# Editing a minibinder against fungal Mob1/phocein

The target is Mob1/phocein from fungi.

Target sequence: MLYGTVTEFCMPSECPIMSAGPRYEYLWEDGVKYKRPTKLPAPEYVDALMNWAQNLLDDEAIFPNKIGVPFPKNFRDTVKTIVRRLFRVYAHIYSNHFDHVCALGIEGHLNTSYRHFFLFVHEFDLVDRKELAPLDELNDAILAEDMKAPR

Starting binder sequence: MSLQEIMARVIRKVLRFHLKQLRLFFLMLFFFFSPGSSDGGPDSPDSDSPDYEDIRAELMEEFDELISSEEGEEFDRLTRELVELRREERRR

Co-folded model of the target and the binder:
């Protein structure tokens, strides 16, 4: 039914470079496998990003487990980089694959997840406004709704 | 524990939770819309594989459990707590 009218999800032939619509393309660089900014198909980009983020979040040099061990001087910059890149995944799904999301019936789950992500980012000023541009309309709607909600 | 340490630990938990959610979103979307996924099933499942509908139901349940689980409730609580701690810091 709905599946029969929707294209395959995020195949390299349809997403040959990571993007959020036609205006926003993203290059990958991690200093290890990808030492220079590199065009990757979206599925490869997302896989590299997820593994990279997991490794940083598990790195005790960045996120010490012991009480009293100081965080590195570049801690905030590292967090901002993780957040900016995670935003790109949300932006890709919303911009390029929202019809797939709706066909599966998980738009409510995605909206809830992104709302919490964006409000957190906004509260702590973790991502520059120009980086959030692909989802400006959604972000404005979330902020307007949050101002009306009981606290 | 200092306010900075509390905030950093909450930040790690929040980011891990979002990473889990994004992985699950992609897993579900790839599973349901992958090549050869038509009319709700794999073309040639082996004899040991669960059927496609069972896999779909398990994935949907896993996502619902993640969002409404103790982790999801802790995520909401920690986010609110972190916002309040930051607002208290700003009042100083």
């Amino acid at each position: 039914m709905l599946y029969g009218t929707v294209t395959e999800f995020c195949m390299p032939s349809e997403c040959p470079i990571m993007s959020a619509g036609p205006r926003y393309e993203y290059l990958w660089e991690d200093g290890v496998k990808y030492k220079r900014p590199t065009k990757l198909p979206a599925p490869e980009y997302v896989d590299a990003l997820m593994n990279w983020a997991q490794n940083l979040l598990d790195d005790e040099a960045i996120f010490p487990n012991k009480i009293g061990v100081p965080f590195p001087k570049n801690f905030r910059d590292t967090v901002k980089t993780i957040v900016r890149r995670l935003f790109r995944v949300y932006a890709h799904i919303y911009s390029n694959h929202f019809d797939h999301v709706c066909a599966l019936g998980i738009e409510g789950h995605l909206n809830t997840s992104y709302r919490h992500f964006f409000l957190f980012v906004h509260e702590f000023d973790l991502v520059d406004r120009k980086e959030l541009a692909p989802l400006d309309e959604l972000n404005d709607a979330i902020l307007a709704e949050d101002m009306k909600a009981p606290r | 524990m200092s306010l900075q340490e509390i905030m950093a630990r909450v930040i790690r938990k929040v980011l891990r939770f979002h990473l889990k959610q994004l992985r699950l979103f992609f897993l579900m979307l790839f599973f349901f819309f992958s090549p050869g996924s038509s009319d709700g099933g794999p073309d040639s499942p082996d004899s040991d594989s669960p059927d496609y509908e069972d896999i779909r139901a398990e994935l949907m349940e896993e996502f619902d459990e993640l969002i409404s689980s103790e982790e999801g409730e802790e995520f909401d609580r920690l986010t609110r707590e972190l916002v309040e701690l930051r607002r208290e810091e700003r009042r100083r």

All structures and effects described here come from computational predictions, not from measurements.

## Contacts across the binder's three helices

What does Arg90→Leu, in the binder's third helix, do to the starting design?

Result: No change in binding is predicted. Arg90 only grazes the target's Glu123 and leucine finds no lasting partner, so little seems to be at stake. The starting design remains the template, the best design so far, on which each candidate is built.

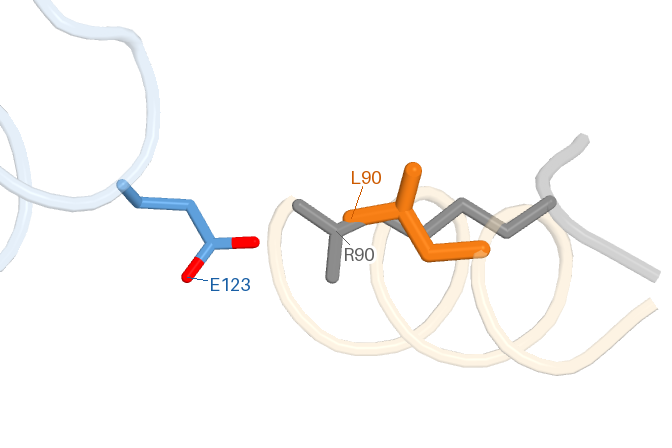
Arg90→Leu near the target's Glu123, with the old binder overlaid on the new pose, the old side chain gray, the new one orange and target residues blue. Only one of the repeated predictions is pictured each time, with dashes for its possible hydrogen bonds; the text counts only contacts that most of the models share.

How does Ile11→Phe in the first helix fare?

Result: It is expected neither to help nor to hurt, and the template stays. The ring keeps isoleucine's contacts with the target's Val79 and Phe120 and also reaches Phe124. The binder's Leu82 meanwhile loses Phe120, which may offset the gain.

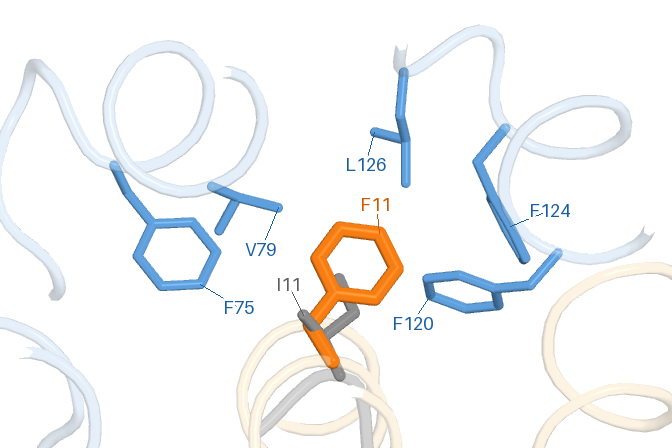
Ile11→Phe with the target's Phe75, Val79, Phe120 and Phe124.

What follows from pairing Arg56→Phe with Phe63→Leu in the second helix?

Result: Predicted binding holds level, so neither edit is kept. Arg56 has no steady partner, whereas Phe56 rests against the target's Leu104 and Ile106. Leu63 meets the target's His109 as phenylalanine does. The binder's Phe25 loses Ile106, so hydrophobic contact may simply be redistributed.

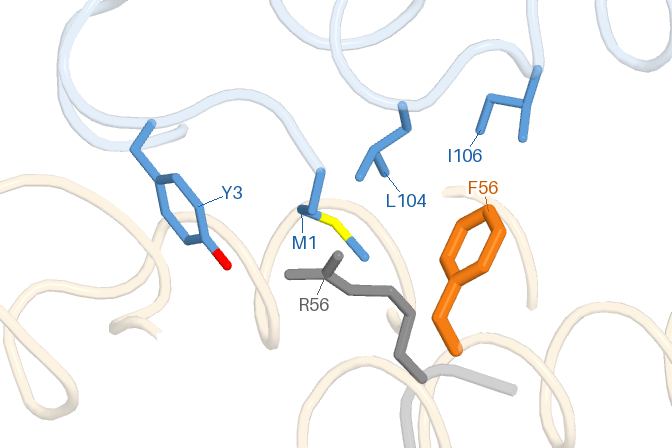
Arg56→Phe with the target's Leu104 and Ile106.

## The target's surface near Met50, His116 and Phe71

What happens when Leu19→Lys puts a charge midway along the first helix?

Result: The edit is expected to make little difference and is set aside. Lysine's carbon chain covers the target's Met50, Ala53 and Gln54 as leucine does, and it adds a hydrogen bond to Gln54. Against that, the binder's Leu22 and Arg23 lose their contacts with Met50.

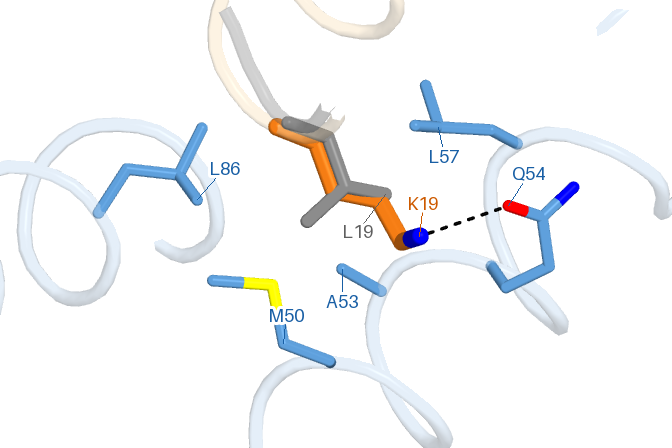
Leu19→Lys with the target's Met50, Ala53 and Gln54.

How does the binder respond to Phe75→His in its third helix?

Result: The template stands, with no predicted shift in binding. Phenylalanine lies against the target's His116, while the smaller, more polar histidine hardly reaches it. That contact appears dispensable here, although a new hydrogen bond from the binder's Arg90 to the target's Glu123 backbone could be compensating.

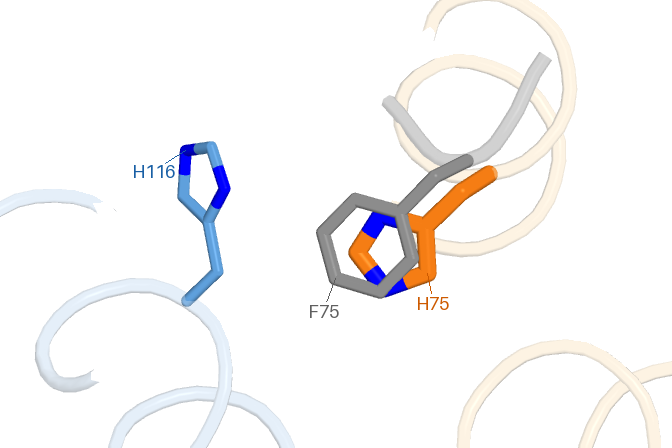
The binder's Phe75→His with the target's His116.

What comes of Ala8→Val in the first helix together with Arg86→His in the third?

Result: The pair is predicted to be neutral and is not carried forward. Valine keeps alanine's contacts with the target's Phe71 and Phe75 and extends to its Phe63. His86, like arginine, lies against the target's Glu123 and Phe124, but hydrogen-bonds to Glu123 itself in place of its backbone. Both sites keep much the same role.

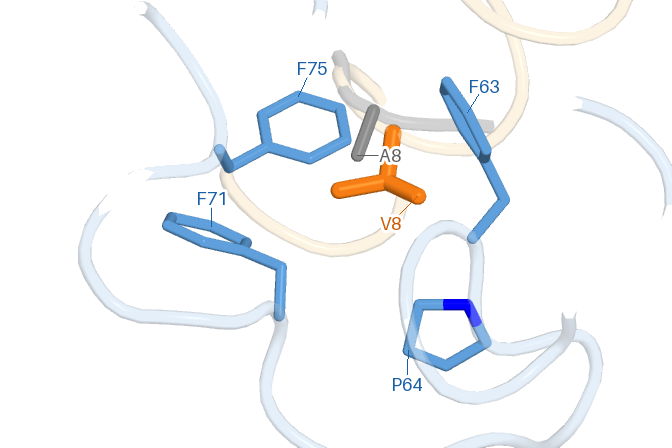
Ala8→Val with the target's Phe63, Phe71 and Phe75.

And what of Ala8→Met on its own?

Result: Binding is expected to stay about the same, leaving the template in place. The longer side chain meets the same target rings, Phe71 and Phe75, and the binder's Ile11 now touches Phe75 too. The binder's Met1 and Glu5, however, let go of the target loop spanning Ile67 to Phe71, perhaps cancelling any benefit.

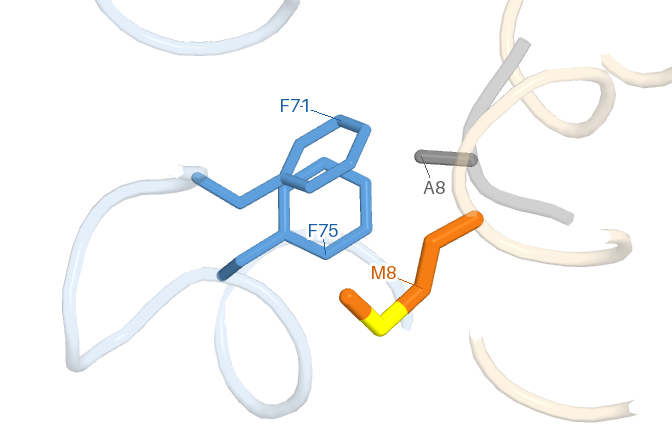
Ala8→Met with the target's Phe71 and Phe75.

## Along the binder's first helix

How do two aromatic edits, Arg12→Trp and Leu15→Phe, play out?

Result: Together they are predicted to diminish binding, and both are dropped. Trp12 keeps the target's Phe63 and gains packing and a backbone hydrogen bond at Leu57, but gives up arginine's hydrogen bond to Asn65. Phe15 adds the target's Val79 and Ile82 to leucine's partners, Leu57 and Val83, while the binder's Arg16 loses Leu57. Crowding or the lost polar link may be responsible, but neither edit is isolated.

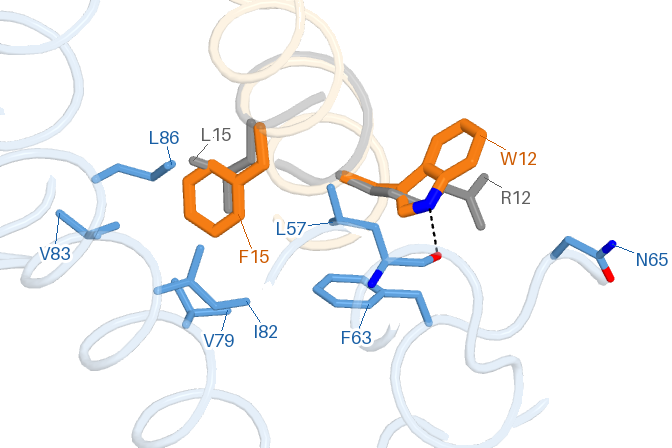
Arg12→Trp and Leu15→Phe with the target's Leu57, Phe63, Asn65, Val79, Ile82 and Val83.

What is the effect of Phe30→Leu near the far end of this helix?

Result: No appreciable effect is predicted, and the template keeps Phe30. The ring touches the target's Phe9, Cys10 and Pro43, whereas the smaller leucine retains only Phe9. The outer contacts seem to contribute little.

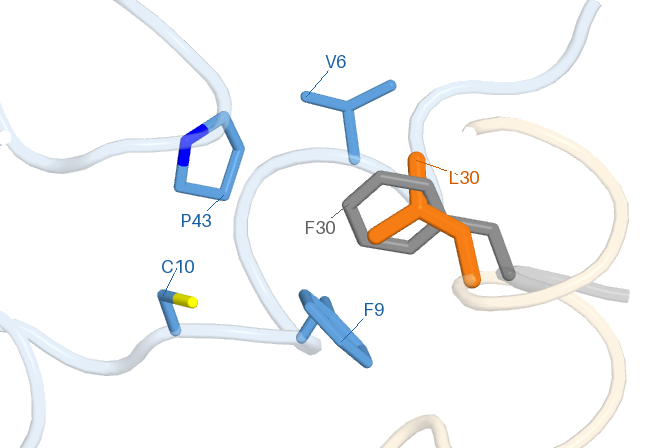
Phe30→Leu with the target's Phe9, Cys10 and Pro43.

Where does Leu19→Tyr, combined with Arg56→Lys in the second helix, leave the binder?

Result: Expected binding is about level with the template, which stays. Tyrosine preserves contact with the target's Met50, Ala53 and Gln54, reaches Leu57 and hydrogen-bonds to the Met50 backbone. The binder's Arg23 loses its own bond to that backbone, suggesting an exchange of partners. Lys56 touches the target's Leu104, where arginine has no steady contact.

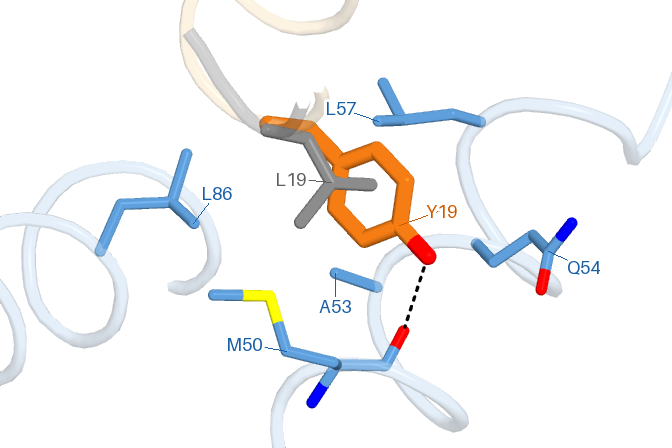
Leu19→Tyr with the target's Met50, Ala53, Gln54 and Leu57.

What does the combination of Arg9→Ser and Leu22→Tyr do?

Result: This candidate is expected to hurt binding and is discarded. Short Ser9 loses arginine's packing and backbone hydrogen bond at the target's Asn65 and only brushes Phe71. Tyr22 keeps leucine's partners on the target, Met50, Leu86, Val89 and Tyr90, and hydrogen-bonds to the Leu86 backbone. A bulky, polar-tipped ring may suit this hydrophobic pocket poorly, though the loss at position 9 could equally be the cause.

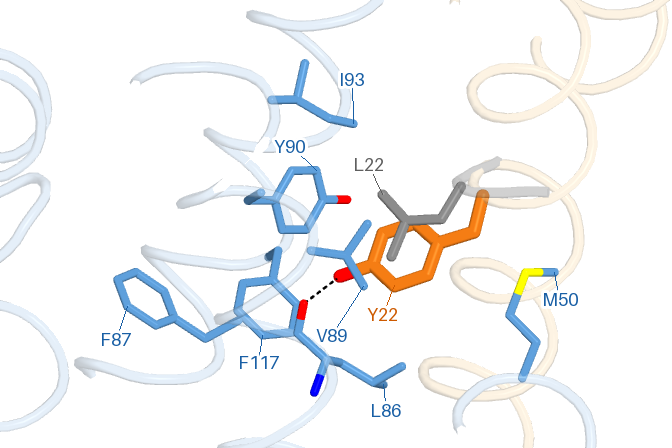
Leu22→Tyr with the target's Met50, Leu86, Val89 and Tyr90.

What happens when Leu29→Ile moves the branch point of a side chain?

Result: The prediction shows no real change, so Leu29 stays. Leucine contacts the target's Phe9, His100 and Val101, while isoleucine shifts to Ile93 and His97. The region appears to accept either way of placing a medium-sized hydrophobic group.

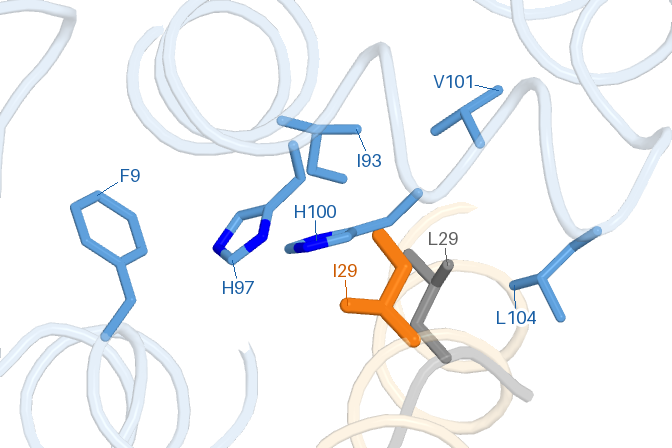
Leu29→Ile with the target's Phe9, Ile93, His97, His100 and Val101.

## The target's aromatic patches and His116

How does Asp76→Trp in the binder's third helix turn out?

Result: It is predicted neither to boost nor to diminish binding, and it is not kept. Aspartate hydrogen-bonds to the target's His116, and tryptophan lays a large ring against that residue instead. The two interactions seem to be worth about the same.

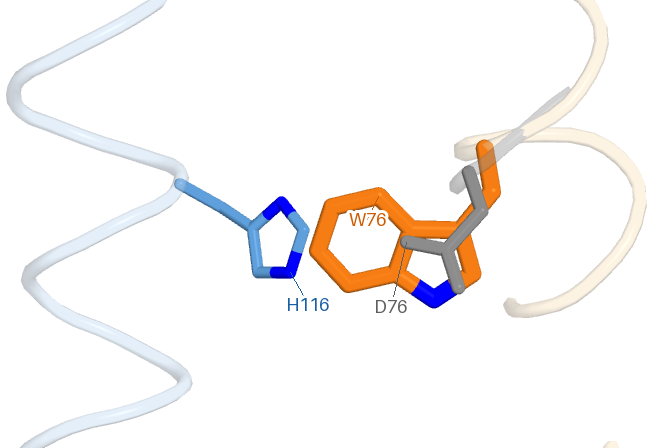
Asp76→Trp with the target's His116.

What follows from Ala8→Arg in the first helix plus Ser34→Arg in the loop after it?

Result: The pair is predicted to boost binding, and this candidate becomes the template. Arg8 keeps alanine's partners, the target's Phe71 and Phe75, and its long, flat-tipped cation is a type of side chain that often suits aromatic faces. Ser34 just grazes the target's Glu8, and Arg34 has no steady partner.

The binder's Met1 and Glu5 release the target loop and Ile11 gains the target's Phe75, as with Ala8→Met. This time the binder's Leu3 and Met7 also reach the target's Phe124 and Phe120, respectively. That reseating may explain the gain, but neither edit can be credited alone.

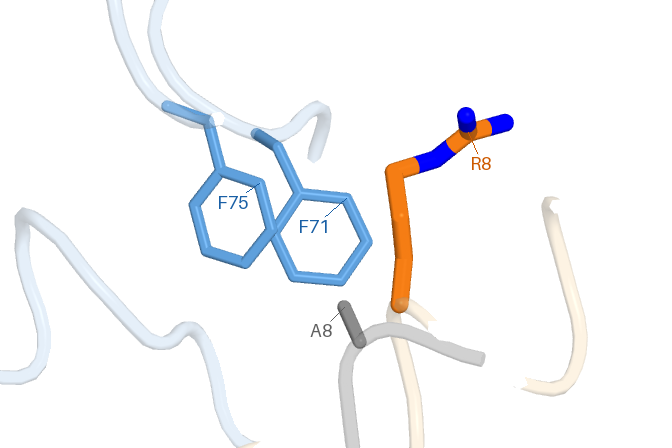
Ala8→Arg with the target's Phe71 and Phe75.

On this template, what do Leu19→Tyr and Arg86→Gln do together?

Result: They are expected to hurt, and the template is unchanged. Tyr19 again adds the target's Leu57 and a hydrogen bond to the Met50 backbone. Arg86 here forms a salt bridge with the target's Asp125 and holds Glu123 and Phe124, but uncharged glutamine keeps only Phe124. The binder's Leu3 and Met7 also lose their new contacts. Since Tyr19 appears in an earlier neutral candidate, suspicion falls on Gln86, although the template and partner edit differ.

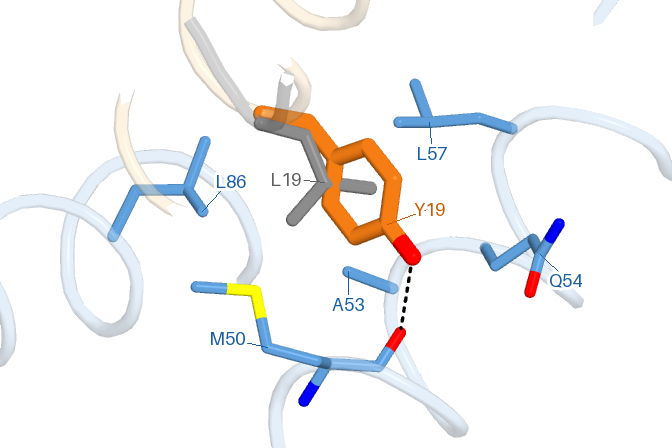
Leu19→Tyr with the target's Met50, Ala53, Gln54 and Leu57.

What about Phe75→Met with Leu82→Phe, both in the binder's third helix?

Result: Weaker binding is predicted, so neither is retained. Met75 loses phenylalanine's contact with the target's His116. Phe82 meets the same target rings as leucine, Phe120 and Phe124, while the binder's Val83 loses Phe120. The neutral Phe75→His edit also largely gives up His116, which hints that bulk at position 82 is the problem without establishing it.

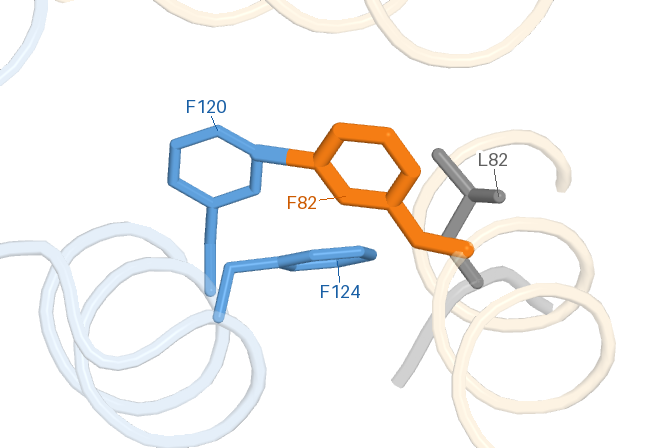
Leu82→Phe with the target's Phe120 and Phe124.

How does Asp76→Leu fare in the same helix?

Result: It is expected to help, and it joins the template. Leucine trades aspartate's hydrogen bond to the target's His116 for nonpolar packing. Farther away, the binder's Phe26 regains the target's Phe9 and Val89, and its Leu29 shifts from Ile93 to Ile106. Tryptophan also rests on His116, without a predicted gain, so hydrophobicity alone is not the explanation. Leucine's compact shape may fit better, or the changed template may matter.

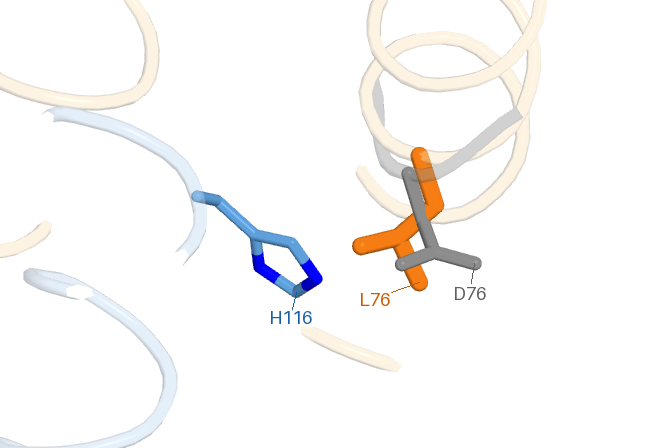
Asp76→Leu with the target's His116.

## What the target wants from a binder

The best design overall carries Ala8→Arg, Ser34→Arg and Asp76→Leu. Its predicted binding is far better than that of the starting design, and its interface is modelled with confidence.

Final binder sequence: MSLQEIMRRVIRKVLRFHLKQLRLFFLMLFFFFRPGSSDGGPDSPDSDSPDYEDIRAELMEEFDELISSEEGEEFLRLTRELVELRREERRR

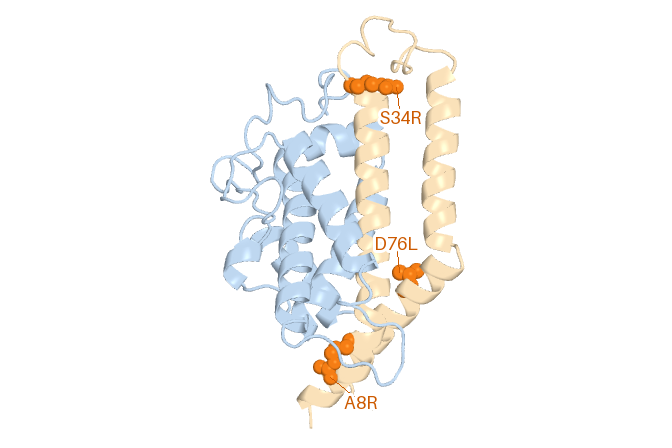
The whole final complex, with the target pale blue, the binder pale orange and side chains that differ from the start as orange spheres.

The predictions favor a long first helix with a hydrophobic face. The binder's Ile11, Leu15 and Leu22 cover the target's surface around Val79, Val83 and Leu86, while its Phe25, Phe26, Leu29 and Phe33 occupy the region around Phe9, Ile93 and Ile106. Polar links accompany this packing: from binder to target, Arg12 bonds to Asn65, Arg16 to Asp58, His18 to Tyr90 and Gln21 to Ser113. Several of these positions are never edited, so their importance is inferred from contacts alone.

Toward the edges, the predictions favor arginine at binder position 8, against the target's Phe71 and Phe75, in combination with Arg34. They also favor leucine at 76 against the target's His116. Position 86 appears to need a side chain that can hydrogen-bond to the target's Glu123, with arginine also pairing with Asp125.

The changes to avoid are larger aromatics at binder positions 12, 15, 22 and 82, serine at 9, glutamine at 86 and methionine at 75, though each is implicated only as part of a pair. Positions 11, 19, 29 and 30 tolerate the single edits tried without a predicted gain, and extra contacts alone are a poor guide to improvement.